How does a small helical protein hold on to a surface that is part grease and part charge? The site on this target, a DNA gyrase inhibitor from Rhodobacterales, mixes aromatic rings and methionines with several glutamates. A binder must cover nonpolar surface without stranding polar groups away from water.

The target sequence: MAMFPVHIRETSPRRLAALRHTGSFEEIGATFGQICQILEERSLLSQAGCMIGVYWDNPLLAPPGALHSHAGIDLPEAMEIAPPLEELRLSGGRHAVLQYTGPYSGLARAYRYFFSQWLPEAREIQAEGPLIEIYRNAAMETPSDQLVTEICVPLL

The starting binder: RRRKIMKFINYFEFSGEKNLEKTFKYLSEVLGVDLSGLMKSMTEEEAIEYLRKKADELREEYKQ

Both the structures and the verdicts on binding come from computation, and none has been measured. Each mutant carries swaps in the binder and is compared with the template, the best design so far.

Q: What does Y11F+S15N, in the binder's first helix, do?

A: It is predicted to weaken binding greatly. In the template, Y11 hydrogen-bonds to target E27, while S15 only grazes target E26. Phenylalanine lacks the hydroxyl for that bond, but the mutant has no reliable modelled placement, so the blame cannot be divided.

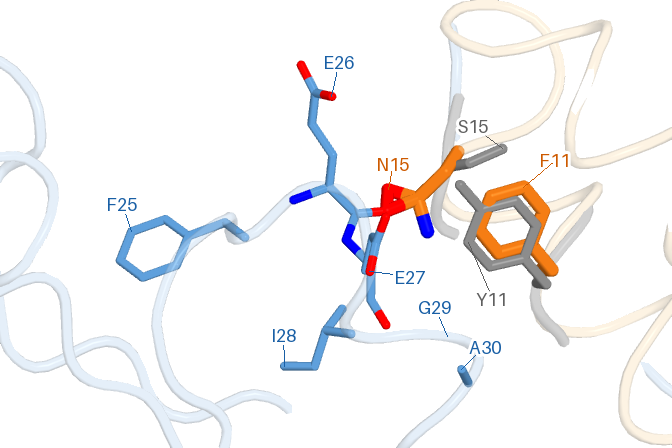
Y11F+S15N beside target E26, E27 and A30, with old side chains gray, new ones orange and target residues blue. Each close-up shows one of several predicted models, with close polar atoms joined by dashes; the description keeps to bonds found in a majority of the models.

Q: And Y11F by itself?

A: This mutant ranks worse. The ring gives up target E27 and rests on A30 instead, a poor trade, it seems, for a hydrogen bond. The drop is smaller than before, suggesting that S15N added to the damage.

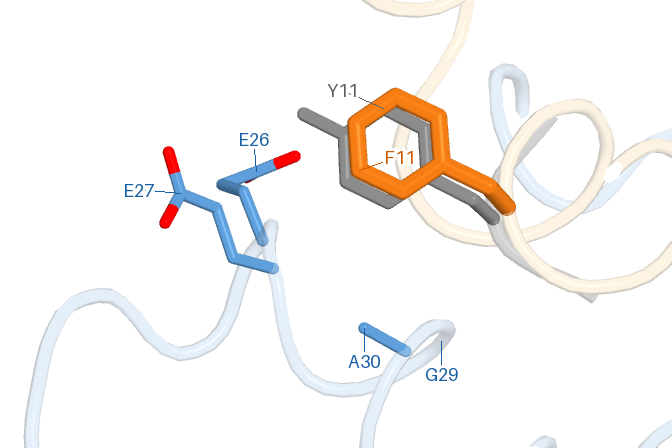
Y11F near target E27 and A30.

Q: What if the neighbor changes too, in N10F+Y11F?

A: The predicted effect is neutral. Binder N10 lay against target G33, whereas F10 also reaches G29, F32, C36, M51, A139 and M140. F11 has no lasting contact. Since Y11F alone costs something, covering this nonpolar patch probably repays the loss.

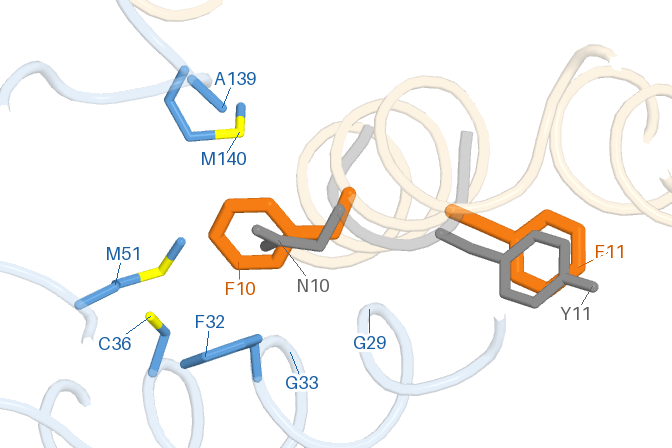
N10F+Y11F with target F32, C36, M51 and M140.

Q: How does S15D+Y62F, spanning the first and fourth helices, fare?

A: The pair is predicted to be damaging. D15 hydrogen-bonds to the target backbone at E27 and G29, but brings its negative charge close to E27, and binder Y11 stops packing there. F62 lies on target M140 just as tyrosine did. Repulsion is the likelier culprit, though neither swap is tested alone.

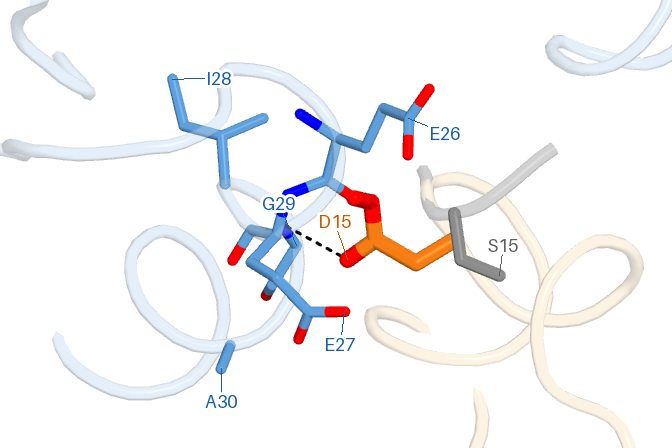
S15D beside target E26, E27 and G29.

Q: What comes of N10V+K22Q?

A: It ranks about level with the template, which stays. V10 meets target G29 and F32, while Q22, in the second helix, loses the lysine's salt bridge to target E27. A gain may cancel a loss, or both may matter little.

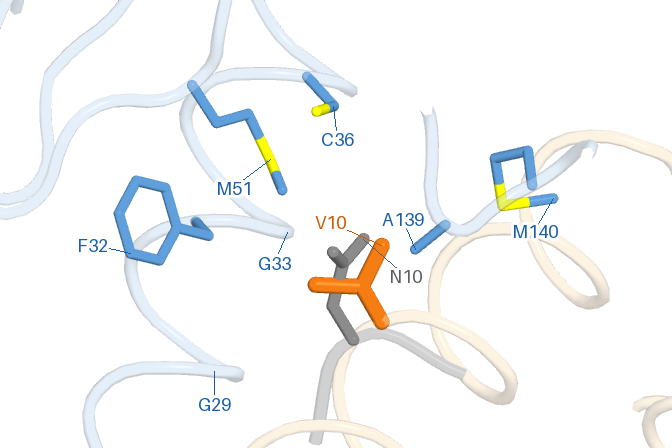
N10V facing target G29 and F32.

Q: What about R59I, in the fourth helix?

A: The predicted effect is strongly negative, and no convincing complex forms in the model. Binder R59 hydrogen-bonds to the backbone of target A139 and T142 and lies against M140 and T142. Isoleucine offers nonpolar bulk, but neither the reach nor the donors that this loop appears to need.

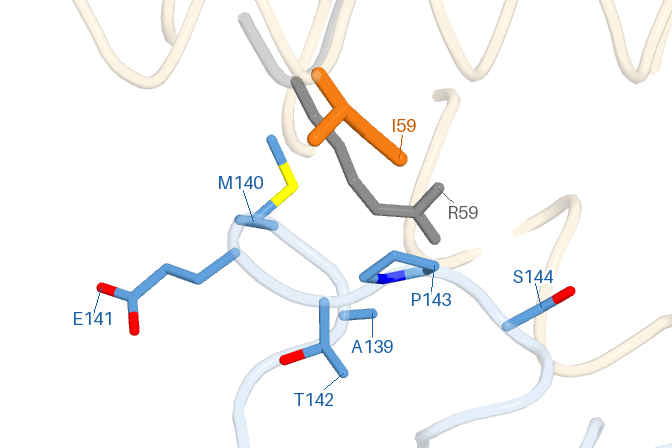
R59I at the target loop from A139 to P143.

Q: How does K18N+R59H compare?

A: It ranks far worse, with its position on the target uncertain. Histidine can donate a hydrogen bond but is probably too short to replace R59. Asparagine also removes the charge with which K18, in a binder loop, pairs with target E26, so both swaps may contribute.

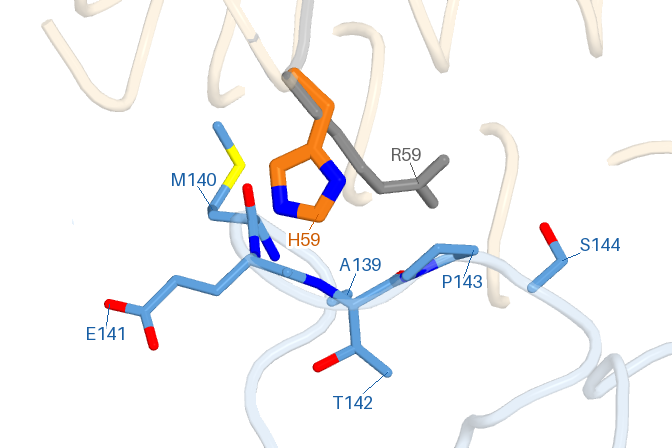
R59H near target A139 and T142, with the mutant overlaid on the template's pose.

Q: What happens with R3S, near the start of the first helix?

A: The swap is predicted to strengthen binding, and this mutant becomes the template. R3 packed against target Q37 and formed a salt bridge with E41, while serine merely brushes Q37 and E40. Binder K7 now hydrogen-bonds to Q37. Perhaps the smaller residue makes room for that bond, and an exposed salt bridge is worth little in water.

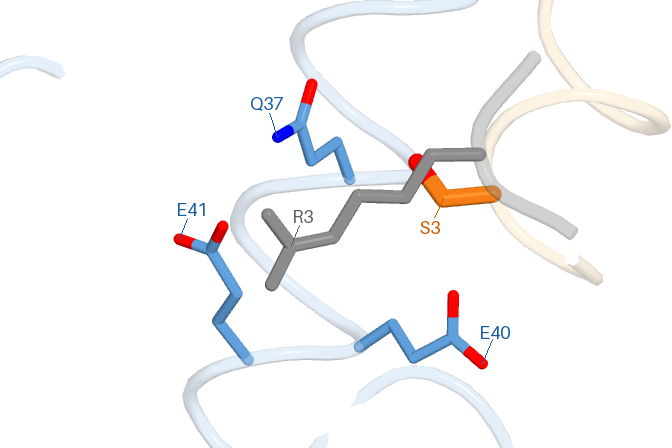
R3S near target Q37, E40 and E41.

Q: Where does D56E+Y62D, both in the fourth helix, lead?

A: It is predicted to be highly damaging, leaving no dependable binding mode. D56 hardly touched target P143, but Y62 covered M140. Replacing a ring with a carboxylate beside methionine is the more plausible cause, although the swaps are not separated.

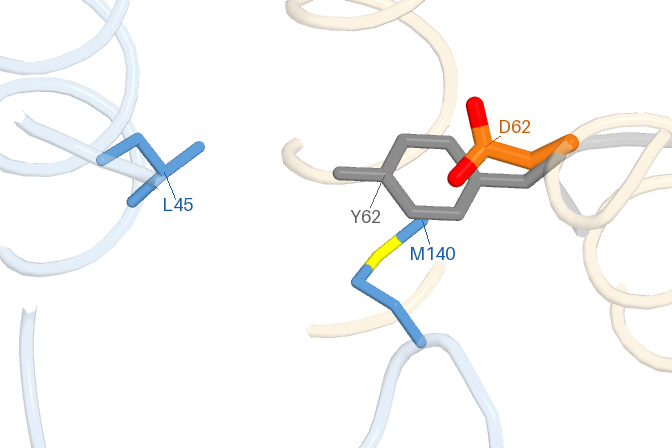
Y62D near target L45 and M140, with the mutant superimposed on the template's pose.

Q: What is the effect of F14M, in the first helix?

A: Predicted binding weakens sharply, and the binder finds no well-defined seat. F14 nestles among target I28, G29, F32, M51, Y104 and Y135. Methionine is nonpolar too, so this pocket probably needs the flat, rigid shape of a ring.

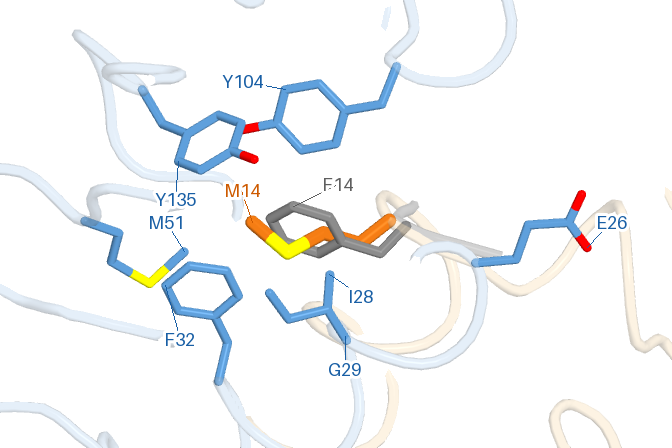
F14M among target F32, M51, Y104 and Y135.

Q: How does N10L+Y11F do?

A: It ranks better, and both swaps join R3S in the template. N10 here touched target G29 and F32, and leucine extends that to M51 and M140. F11 loses the hydrogen bond but still lies on target E27 and A30. Binder N19 now hydrogen-bonds to E27, and the backbone of binder S15 to that of target E26. Given Y11F's earlier cost, leucine probably drives the gain, but it is never tested alone.

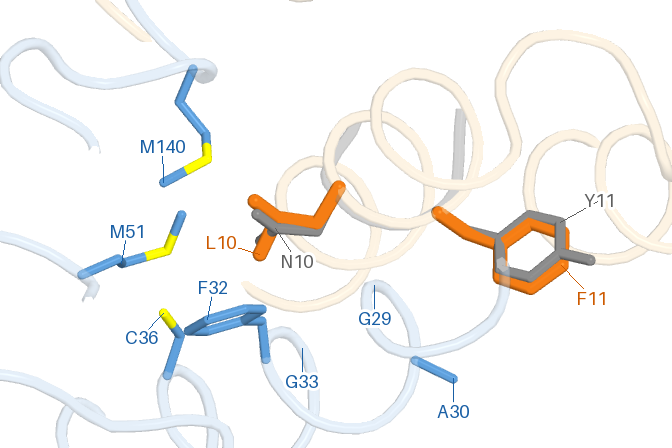
N10L+Y11F against target A30, F32, M51 and M140.

Q: What follows from V33E+R52Q, in a binder loop and the fourth helix?

A: The pair is predicted to be advantageous and is carried forward. Neither old residue held a steady contact with the target, and binder E33 makes none either. Q52, however, hydrogen-bonds to target S144. That is the visible gain, though an indirect contribution from V33E remains possible.

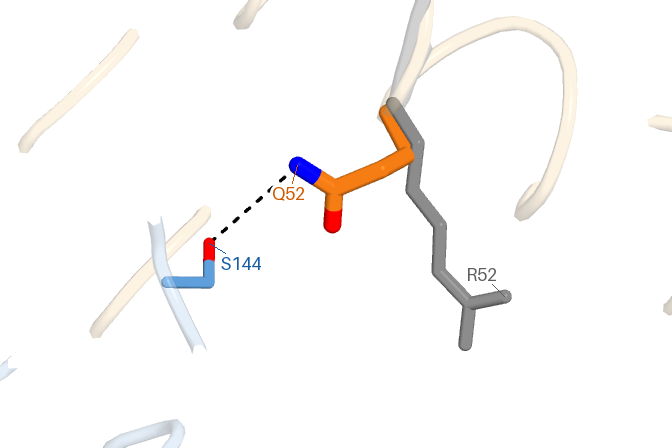
R52Q beside target S144.

Q: What does R2K+R59D bring?

A: It ranks far below the template and yields no trustworthy pose. Lysine keeps the charge that binder R2 uses to pair with target E40. Aspartate, by contrast, cannot donate R59's hydrogen bonds and would put negative charge near backbone carbonyls. It is the stronger suspect, in line with the other swaps at 59.

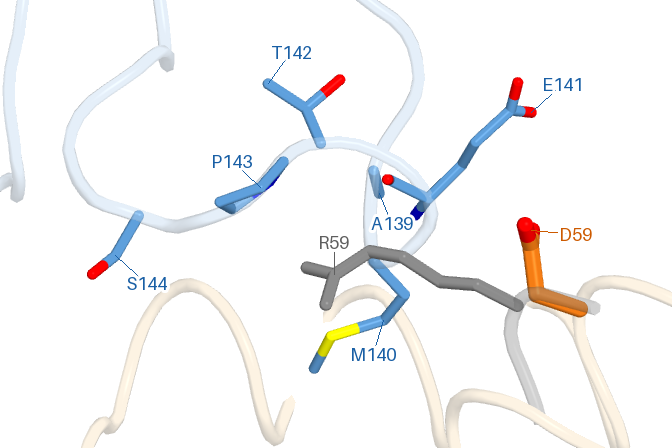
R59D next to target A139, M140 and T142.

Q: What does K22A do on its own?

A: It is predicted to be tolerated, with no real change, and the template keeps K22. Alanine drops the salt bridge to target E27 and adds nothing in its place. Together with the mutant carrying K22Q, this suggests that the bridge is dispensable.

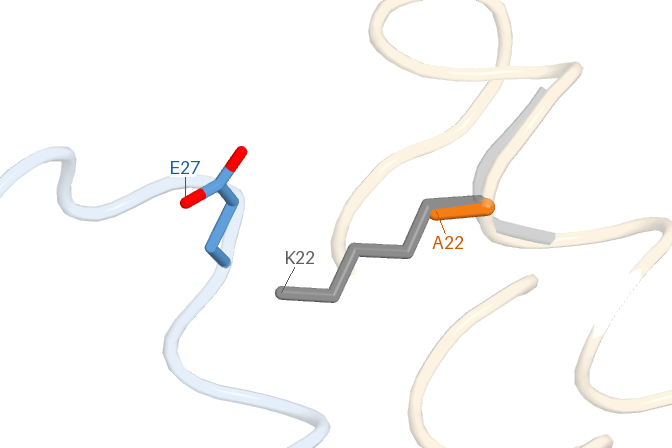
K22A near target E27.

Q: How about E13R+G16D, in the first helix and the loop after it?

A: The predicted effect is negative. E13 lay on target Y104 and L147 and hydrogen-bonded to S144. R13 keeps L147 but shifts to Y135 and A139, bonding to T149. D16 hydrogen-bonds to target S105, which glycine scarcely reached. Further along the helix, binder R2 loses its salt bridge to target E40, and binder M6 and K7 lose packing on L45 and G33. The new contacts may come at the price of a displaced helix.

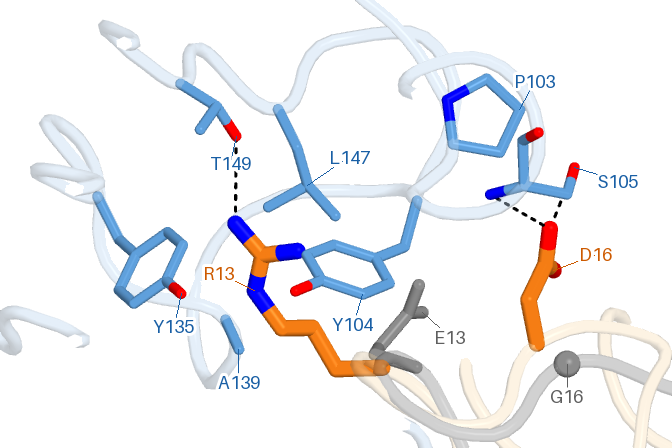
E13R+G16D among target Y104, S105, Y135 and T149.

Q: What results from F11L+E13D?

A: The mutant is predicted to weaken binding substantially. L11 only skims target E27 and A30, where the ring rested. D13 retains target Y104 but loses S144 and L147. Binder I9, L10 and Q52 also let go of target A139, M140 and S144, respectively. Both side chains shrink, which may loosen the whole interface, but their shares are unknown.

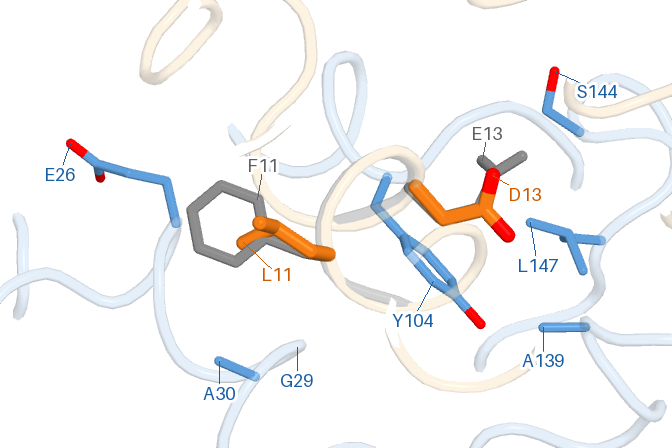
F11L+E13D near target A30, Y104, S144 and L147.

The best design overall carries R3S+N10L+Y11F+V33E+R52Q. It ranks far better than the start, and its interface is predicted with confidence.

Its sequence: RRSKIMKFILFFEFSGEKNLEKTFKYLSEVLGEDLSGLMKSMTEEEAIEYLQKKADELREEYKQ

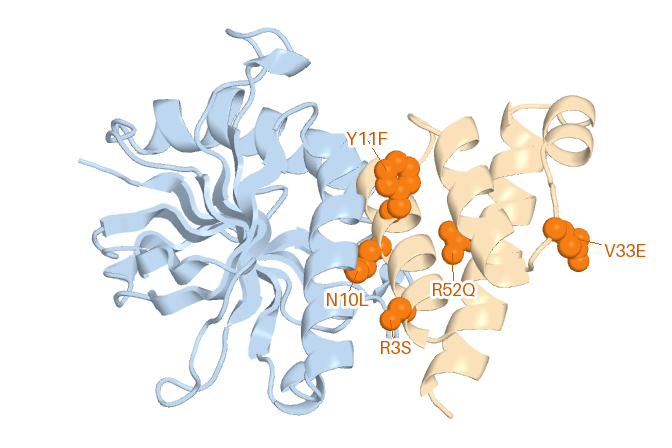
The whole final complex, with the target pale blue, the binder pale orange and side chains that differ from the start as orange spheres.

The predictions favor a nonpolar core on the binder's first helix: phenylalanine at 14 in the target pocket formed by F32, M51, Y104 and Y135, leucine at 10 reaching target M51 and M140, and binder M6 and I9 alongside. From the fourth helix, they favor arginine at 59 to bond with the target's loop backbone and a ring at 62 over target M140.

Around that core, the favored binder has glutamate at 13 and glutamine at 52, both bonding to target S144, a small residue at 3, and a ring at 11, where phenylalanine comes out ahead only in company with L10. Position 22 has some freedom. The clearest things to avoid are replacing R59 or trading F14 for a flexible chain. Evidence from paired swaps also argues against aspartate at 13, 15 or 62 and arginine at 13. Extra contacts alone are no guide, since they can bring like charges together or come with losses elsewhere.